The target was the probable chemoreceptor glutamine deamidase CheD from Fulvivirga, possibly a single domain of it: MLVSAWMNTDYFLKPGELIVTKNPIHITTILGSCISVSLFDPVLKLGGMNHYMLPFWNGRDQNPFKYGNCAIKALIKRMVNNGAVHDRIIAGVYGGAFSSNSVFKIGHQNAMIAQEVLHEQGIKIHEQNVGGRYGRKIRFSVSTNEVIINYLN

The starting design was a 79-residue minibinder: QPPLSREEIRRAIKREMRKLKREFRRAARRNGGGEDDDAFESYWRILLEEDPDDPQDLQIMLAALNEMEFILLYARSRR

Structure prediction before any mutation:
Amino acid sequence: MLVSAWMNTDYFLKPGELIVTKNPIHITTILGSCISVSLFDPVLKLGGMNHYMLPFWNGRDQNPFKYGNCAIKALIKRMVNNGAVHDRIIAGVYGGAFSSNSVFKIGHQNAMIAQEVLHEQGIKIHEQNVGGRYGRKIRFSVSTNEVIINYLN
Amino acid sequence: QPPLSREEIRRAIKREMRKLKREFRRAARRNGGGEDDDAFESYWRILLEEDPDDPQDLQIMLAALNEMEFILLYARSRR
């Protein structure tokens, strides 16, 4: 496997997916009210990202990673299982758009659960880009922690 | 206004699904597909798999419909 081939590869992250990799790829995703959390160990240059749709798992869905309370904990565990040191992990939180007319306020709730779970787990949030009325396309560099954000209007 | 019955909710979801599919296919033809298709298909699959009679499944179906509106807006903006 050639490093240069991986550096030119974008992986499109779907809802309910979770990835941690040593390969220097970029992860892209599109976020309306959904949230992606990025985690990064700056010493190992190891990164990961998820994409969840709702804050709390209902106990029945076969993919708990669609839900923030499960997806964030699973992402942290997978980072540590891949050699990340917990105290070095820094997080980014992206997405959570909402309309003021929305009865559900799903985007706000999704952003709140990320802040709550990361705080409970003792992980520092390095960057937040959440809320507002516009969706986002993001591009996350797994090996550098760089995030490019393009708003959708 | 009285709350919608379960039958009315099912019909509303199917109508919205048909509308979004039609509008997305129109937008995708101009753009040639790609990440927009992957995103749309992911949420479409959720809508096909869930049961609107289950309150918890309804919640994720409504979230998926909301996401598909953002994806449609993105697909249109790439002209």

The site on the target consisted largely of loops and strands. It included the nonpolar F12, P15 and I30, a loop running through G32, S33 and C34, and a stretch from H51 to Y67 containing M53 and L54. Target F104, K137 and L152 also lay at the interface. The binder faced this surface with its second and third helices and the loop between them. Every structure and binding outcome here was computed, and nothing was measured. Each candidate was compared with the template, meaning the best design up to that point.

The first candidate swapped A to V at position 64, in the third helix, and was expected to be a much weaker binder. Alanine had only grazed target M53, whereas valine packed against it. The added contact did not explain the loss, although a β-branched side chain may have fitted poorly in this part of the helix.

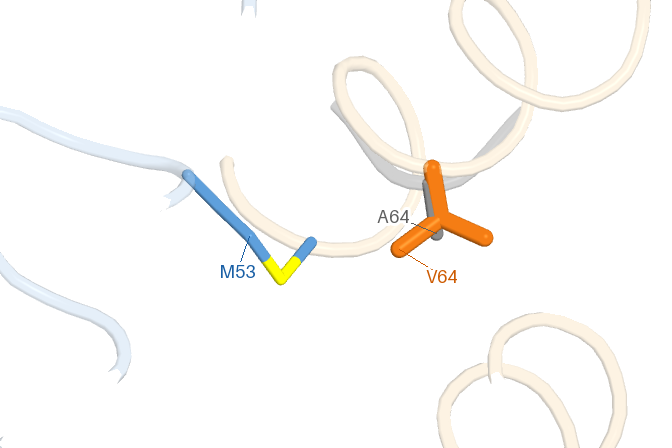
A to V at position 64 beside target M53, with the old side chain in gray, the new one in orange and the target in blue. Here and below, any dashes link polar atoms that lie close in one sampled model; the text follows the consensus of the predictions, so the two can differ.

With E to R at position 35, in the second helix, predicted affinity fell sharply. Despite lying near the like-charged target D10, glutamate had formed a salt bridge with target K137 and a hydrogen bond to T28. Arginine kept only the packing on target F12, and binder I60 also lost contact with target K66. Reversing the charge near K137 probably cost more than any relief near D10.

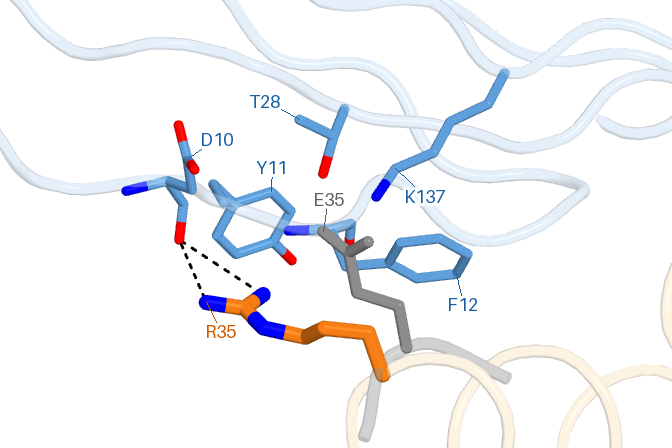
E to R at position 35, with target D10, Y11, F12, T28 and K137.

Swapping Y to H at position 43, also in the second helix, was predicted to weaken binding greatly. Tyrosine had packed against target P15, C34 and M53 and hydrogen-bonded to H51. Histidine retained only P15, suggesting that the shorter side chain could not span this pocket.

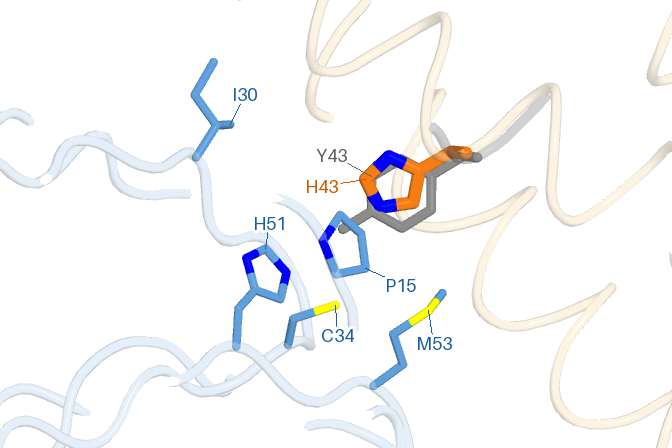
Y to H at position 43, with target P15, I30, C34, H51 and M53.

I to L at position 60, in the third helix, left predicted affinity about the same. Leucine preserved the packing on target M53 and L54 but not that on K66 and Y67. The similar nonpolar bulk apparently sufficed, and the template kept isoleucine.

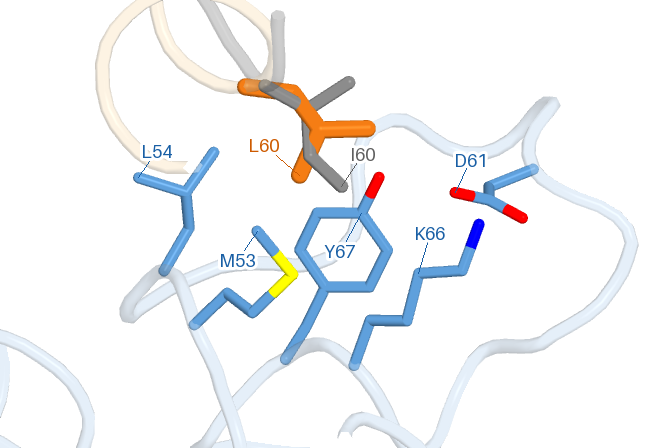
I to L at position 60, with target M53, L54, D61, K66 and Y67.

The candidate with N to M at position 66 was expected to be a weaker binder. From the third helix, asparagine had hydrogen-bonded to target S33, while methionine merely brushed S33 and I106. A polar partner seemed to have been given up for little packing in return.

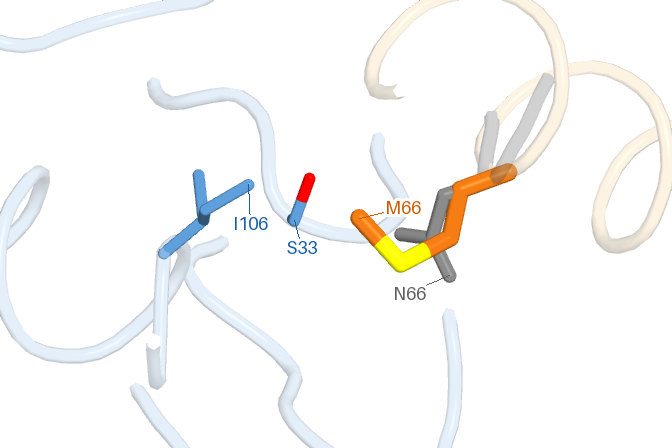
N to M at position 66, with target S33 and I106.

L to A at position 62, in the same helix, was predicted to diminish binding. Both residues packed on target F104, but a methyl group presumably covered less of the aromatic ring than leucine had. Binder I60 also lost its contact with target K66.

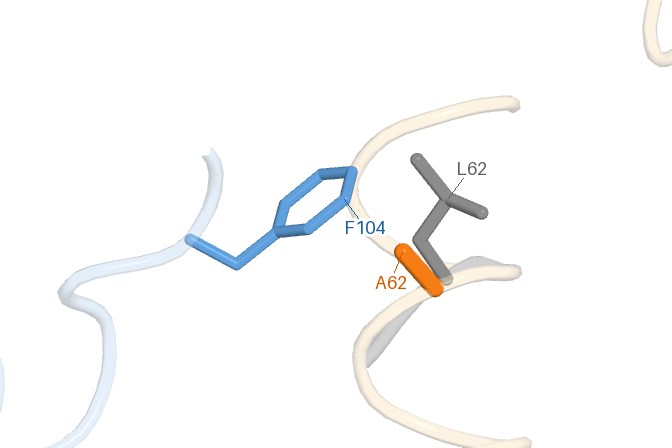
L to A at position 62, with target F104.

For S to K at position 42, in the second helix, predicted affinity dropped steeply. Lysine kept serine's contact with target P15 and also reached target K14, bringing like charges together. That repulsion or the added bulk may have unsettled the interface, where binder I60 no longer packed on target K66.

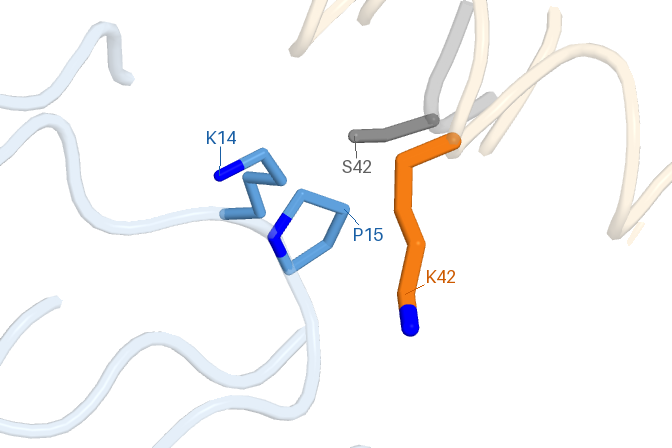
S to K at position 42, with target K14 and P15.

F to P at position 70, in the third helix, was predicted to strengthen binding. Phenylalanine had packed on target G32, A97 and G135, whereas proline only skimmed I30, G32, G135 and L152. Elsewhere, binder L73 gained packing on target L152, and binder E50 lost its salt bridge with target K66. Proline usually disrupts helices, but here removing the large ring or bending the helix may have let its end settle against the target. This candidate became the template.

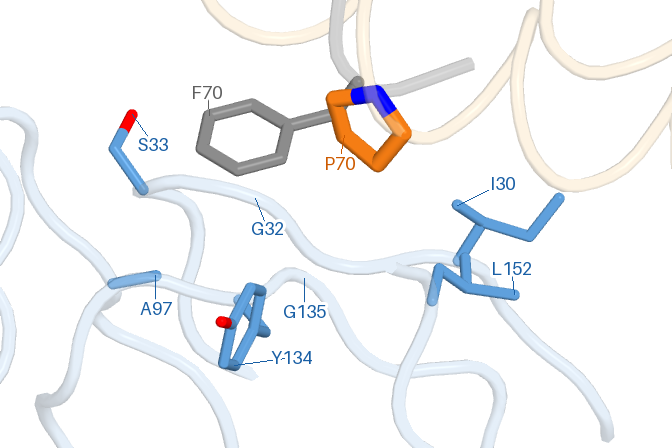
F to P at position 70, with target I30, G32, S33, A97, Y134, G135 and L152.

A to F at position 39, in the second helix, gave a candidate expected to bind more weakly than the new template. Alanine had rested on target F12, and phenylalanine additionally reached V3 and M7. The pose shifted, with binder F24 meeting target W6 and binder D54 and Q56 gaining contacts with target N58 and L54, respectively. However, binder E35 lost its packing on target F12 and its hydrogen bond to T28, so the ring probably displaced a better arrangement.

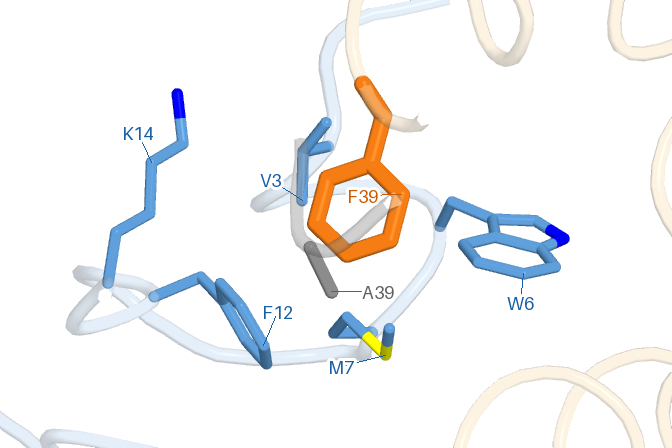
A to F at position 39, with the old binder laid onto the new pose and target V3, W6, M7, F12 and K14 drawn.

Predicted affinity fell heavily with E to V at position 67. Extending from the third helix, glutamate had hydrogen-bonded to the backbone of target G32, S33 and C34 and to the S33 side chain. A carboxylate is well suited to a loop that presents backbone amides, and valine has no equivalent group. The variant could not be placed on the target with confidence, consistent with the loss of an anchor.

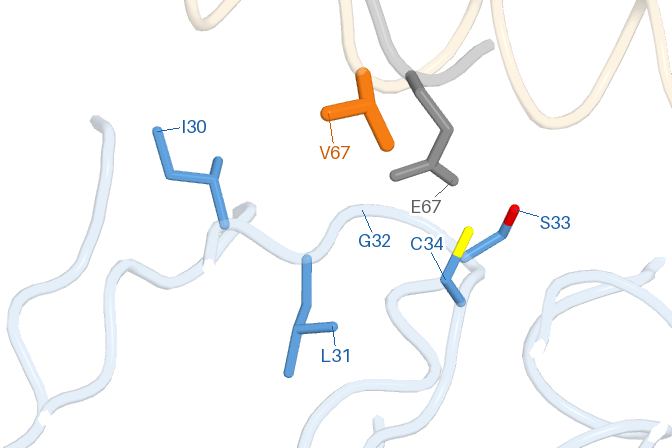
E to V at position 67, with target I30, L31, G32, S33 and C34.

The swap of I to Q at position 60 was predicted to diminish binding substantially. In this template, isoleucine packed on target M53, L54 and Y67, of which glutamine kept only L54. Binder I71 gained contact with target I30, while binder D38 left target F12. A polar amide appeared to be a poor cover for the hydrophobic patch around M53.

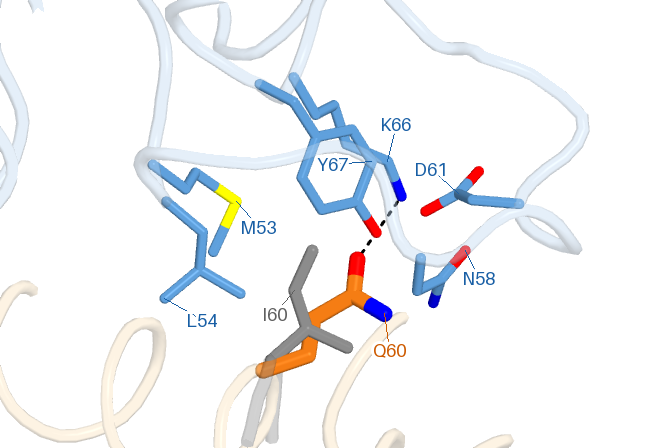
I to Q at position 60, with target M53, L54, N58, D61, K66 and Y67.

A candidate carrying I to Q at position 46, in the second helix, was expected to be a far weaker binder. Isoleucine had packed on target M53, but glutamine made no consistent contact with the target. The binder shifted, bringing its F40, Q59 and P70 against target F12, F104 and I30, respectively, and pulling its E35 off target F12 and T28. Nonpolar packing on M53 thus seemed to help hold the helix in place.

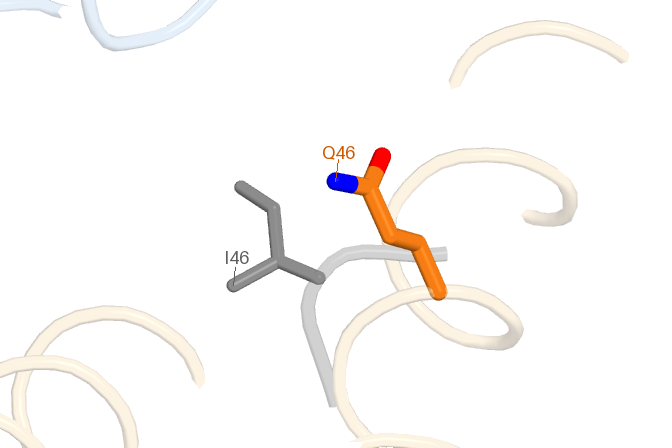
I to Q at position 46, with the old binder laid onto the new pose and no target residue near enough to be drawn.

Y to D at position 74, late in the third helix, was predicted to weaken binding markedly. Tyrosine had packed on target I30, K137 and L152 and hydrogen-bonded to K137. Aspartate still touched I30 and formed a salt bridge with K137, but lost L152. Binder E35 also lost its hydrogen bond to target T28, and binder D38 its packing on target F12. The charge pair apparently could not replace the broad aromatic surface.

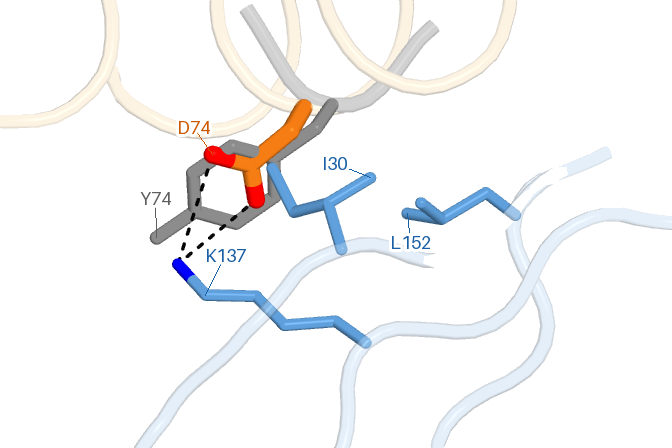
Y to D at position 74, with target I30, K137 and L152.

I to L at position 60, now tested alongside P70, was predicted to boost binding. Leucine again packed on target M53 and L54 and gave up Y67, while binder P70 gained packing on target G135. The same swap had been neutral alongside F70, so its benefit seemed to depend on the background, perhaps through a small change in how the third helix sat. This candidate became the template, carrying both L60 and P70.

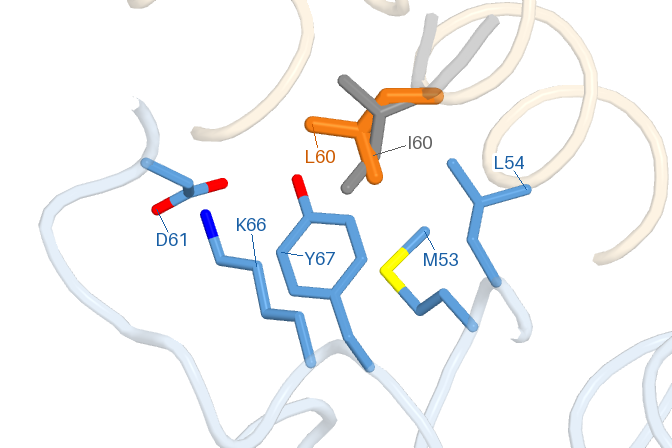
I to L at position 60, with target M53, L54, D61, K66 and Y67.

With P to K at position 55, in the loop before the third helix, predicted affinity fell a long way. Proline had lightly touched target N58 and R60, and lysine instead grazed F104. Binder D54 gained a salt bridge with target R60 and binder I71 met target I30, but binder D38 and Y43 lost packing on target F12 and C34, respectively. Given its slight direct contact, proline may have mattered mainly by stiffening the loop.

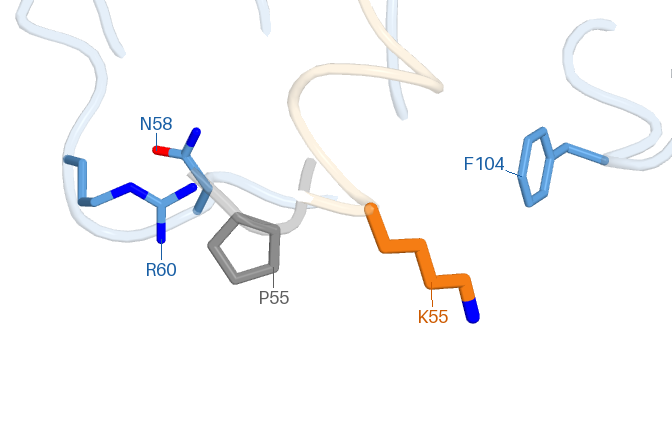
P to K at position 55, with target N58, R60 and F104.

Swapping Q to N at position 56, near the start of the third helix, was predicted to weaken binding. Glutamine had hydrogen-bonded to the backbone of target F56 and packed on N58. Asparagine made only glancing contact with target L54, F56 and N58, probably because its amide sat one methylene too short.

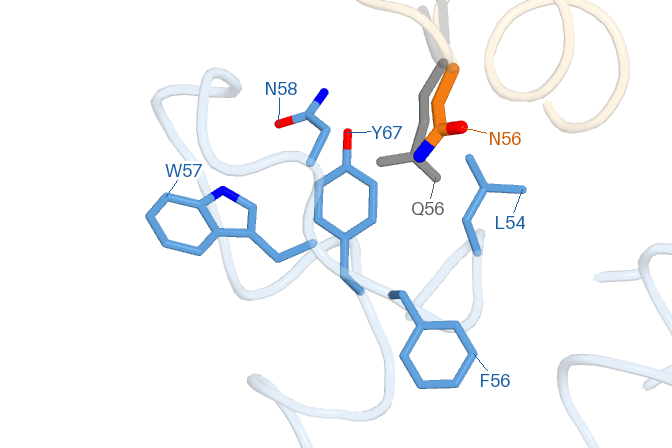
Q to N at position 56, with target L54, F56, W57, N58 and Y67.

The candidate with Y to F at position 43 was expected to be a much weaker binder. Phenylalanine kept the packing on target P15, C34 and M53 but could not hydrogen-bond to H51, and binder D54 lost contact with target R60. Together with the histidine result, this suggested that the position needed both the ring and the hydroxyl at its tip.

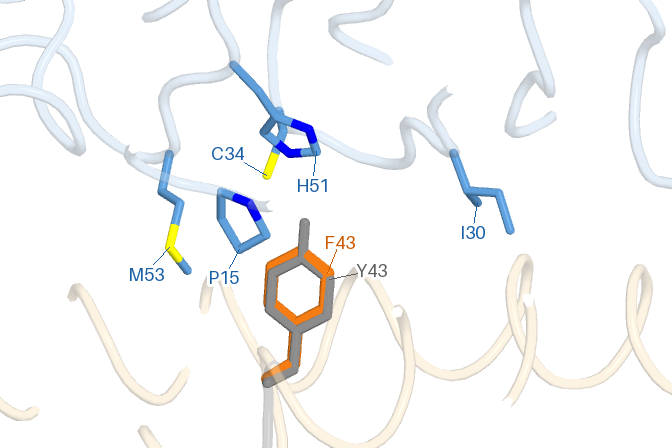
Y to F at position 43, with target P15, I30, C34, H51 and M53.

The best design combined F to P at position 70 with I to L at position 60. It had a confidently modelled interface and was expected to be a far stronger binder than the starting design: QPPLSREEIRRAIKREMRKLKREFRRAARRNGGGEDDDAFESYWRILLEEDPDDPQDLQLMLAALNEMEPILLYARSRR

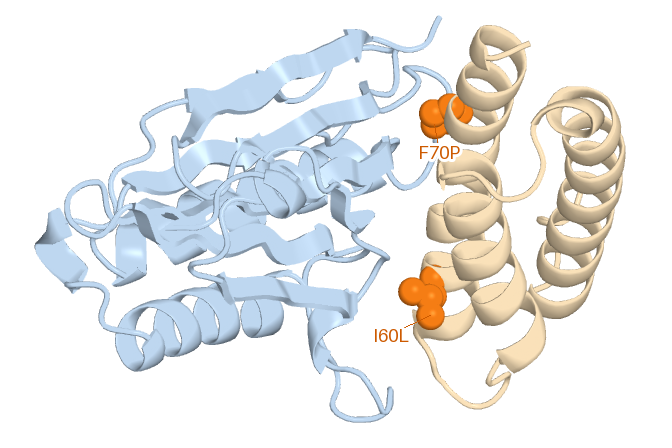
The whole final complex, with the target in pale blue, the binder in pale orange and side chains differing from the start as orange spheres.

Overall, the predictions favored a binder that paired well-placed polar groups with nonpolar packing. The main polar anchors were binder E67 at the target's G32–C34 loop, binder Y43 at target H51, and binder E35 at target T28 and K137. Binder N66 and Q56 supported them with amides that reached target S33 and the F56 backbone. The target patch around M53 favored aliphatic side chains at binder positions 46 and 60, with leucine preferred at 60 once P70 was present. Target F104 favored leucine over alanine at binder position 62, and target I30, K137 and L152 favored tyrosine over aspartate at position 74.

The predictions also favored small residues at binder positions 39, 42 and 64, and proline at 55 and 70. They argued against positive charge facing target K14 or K137, glutamine over the M53 patch, and side chains too short to reach their polar partners. Extra contact with the target did not by itself raise predicted affinity, particularly when it displaced an existing anchor.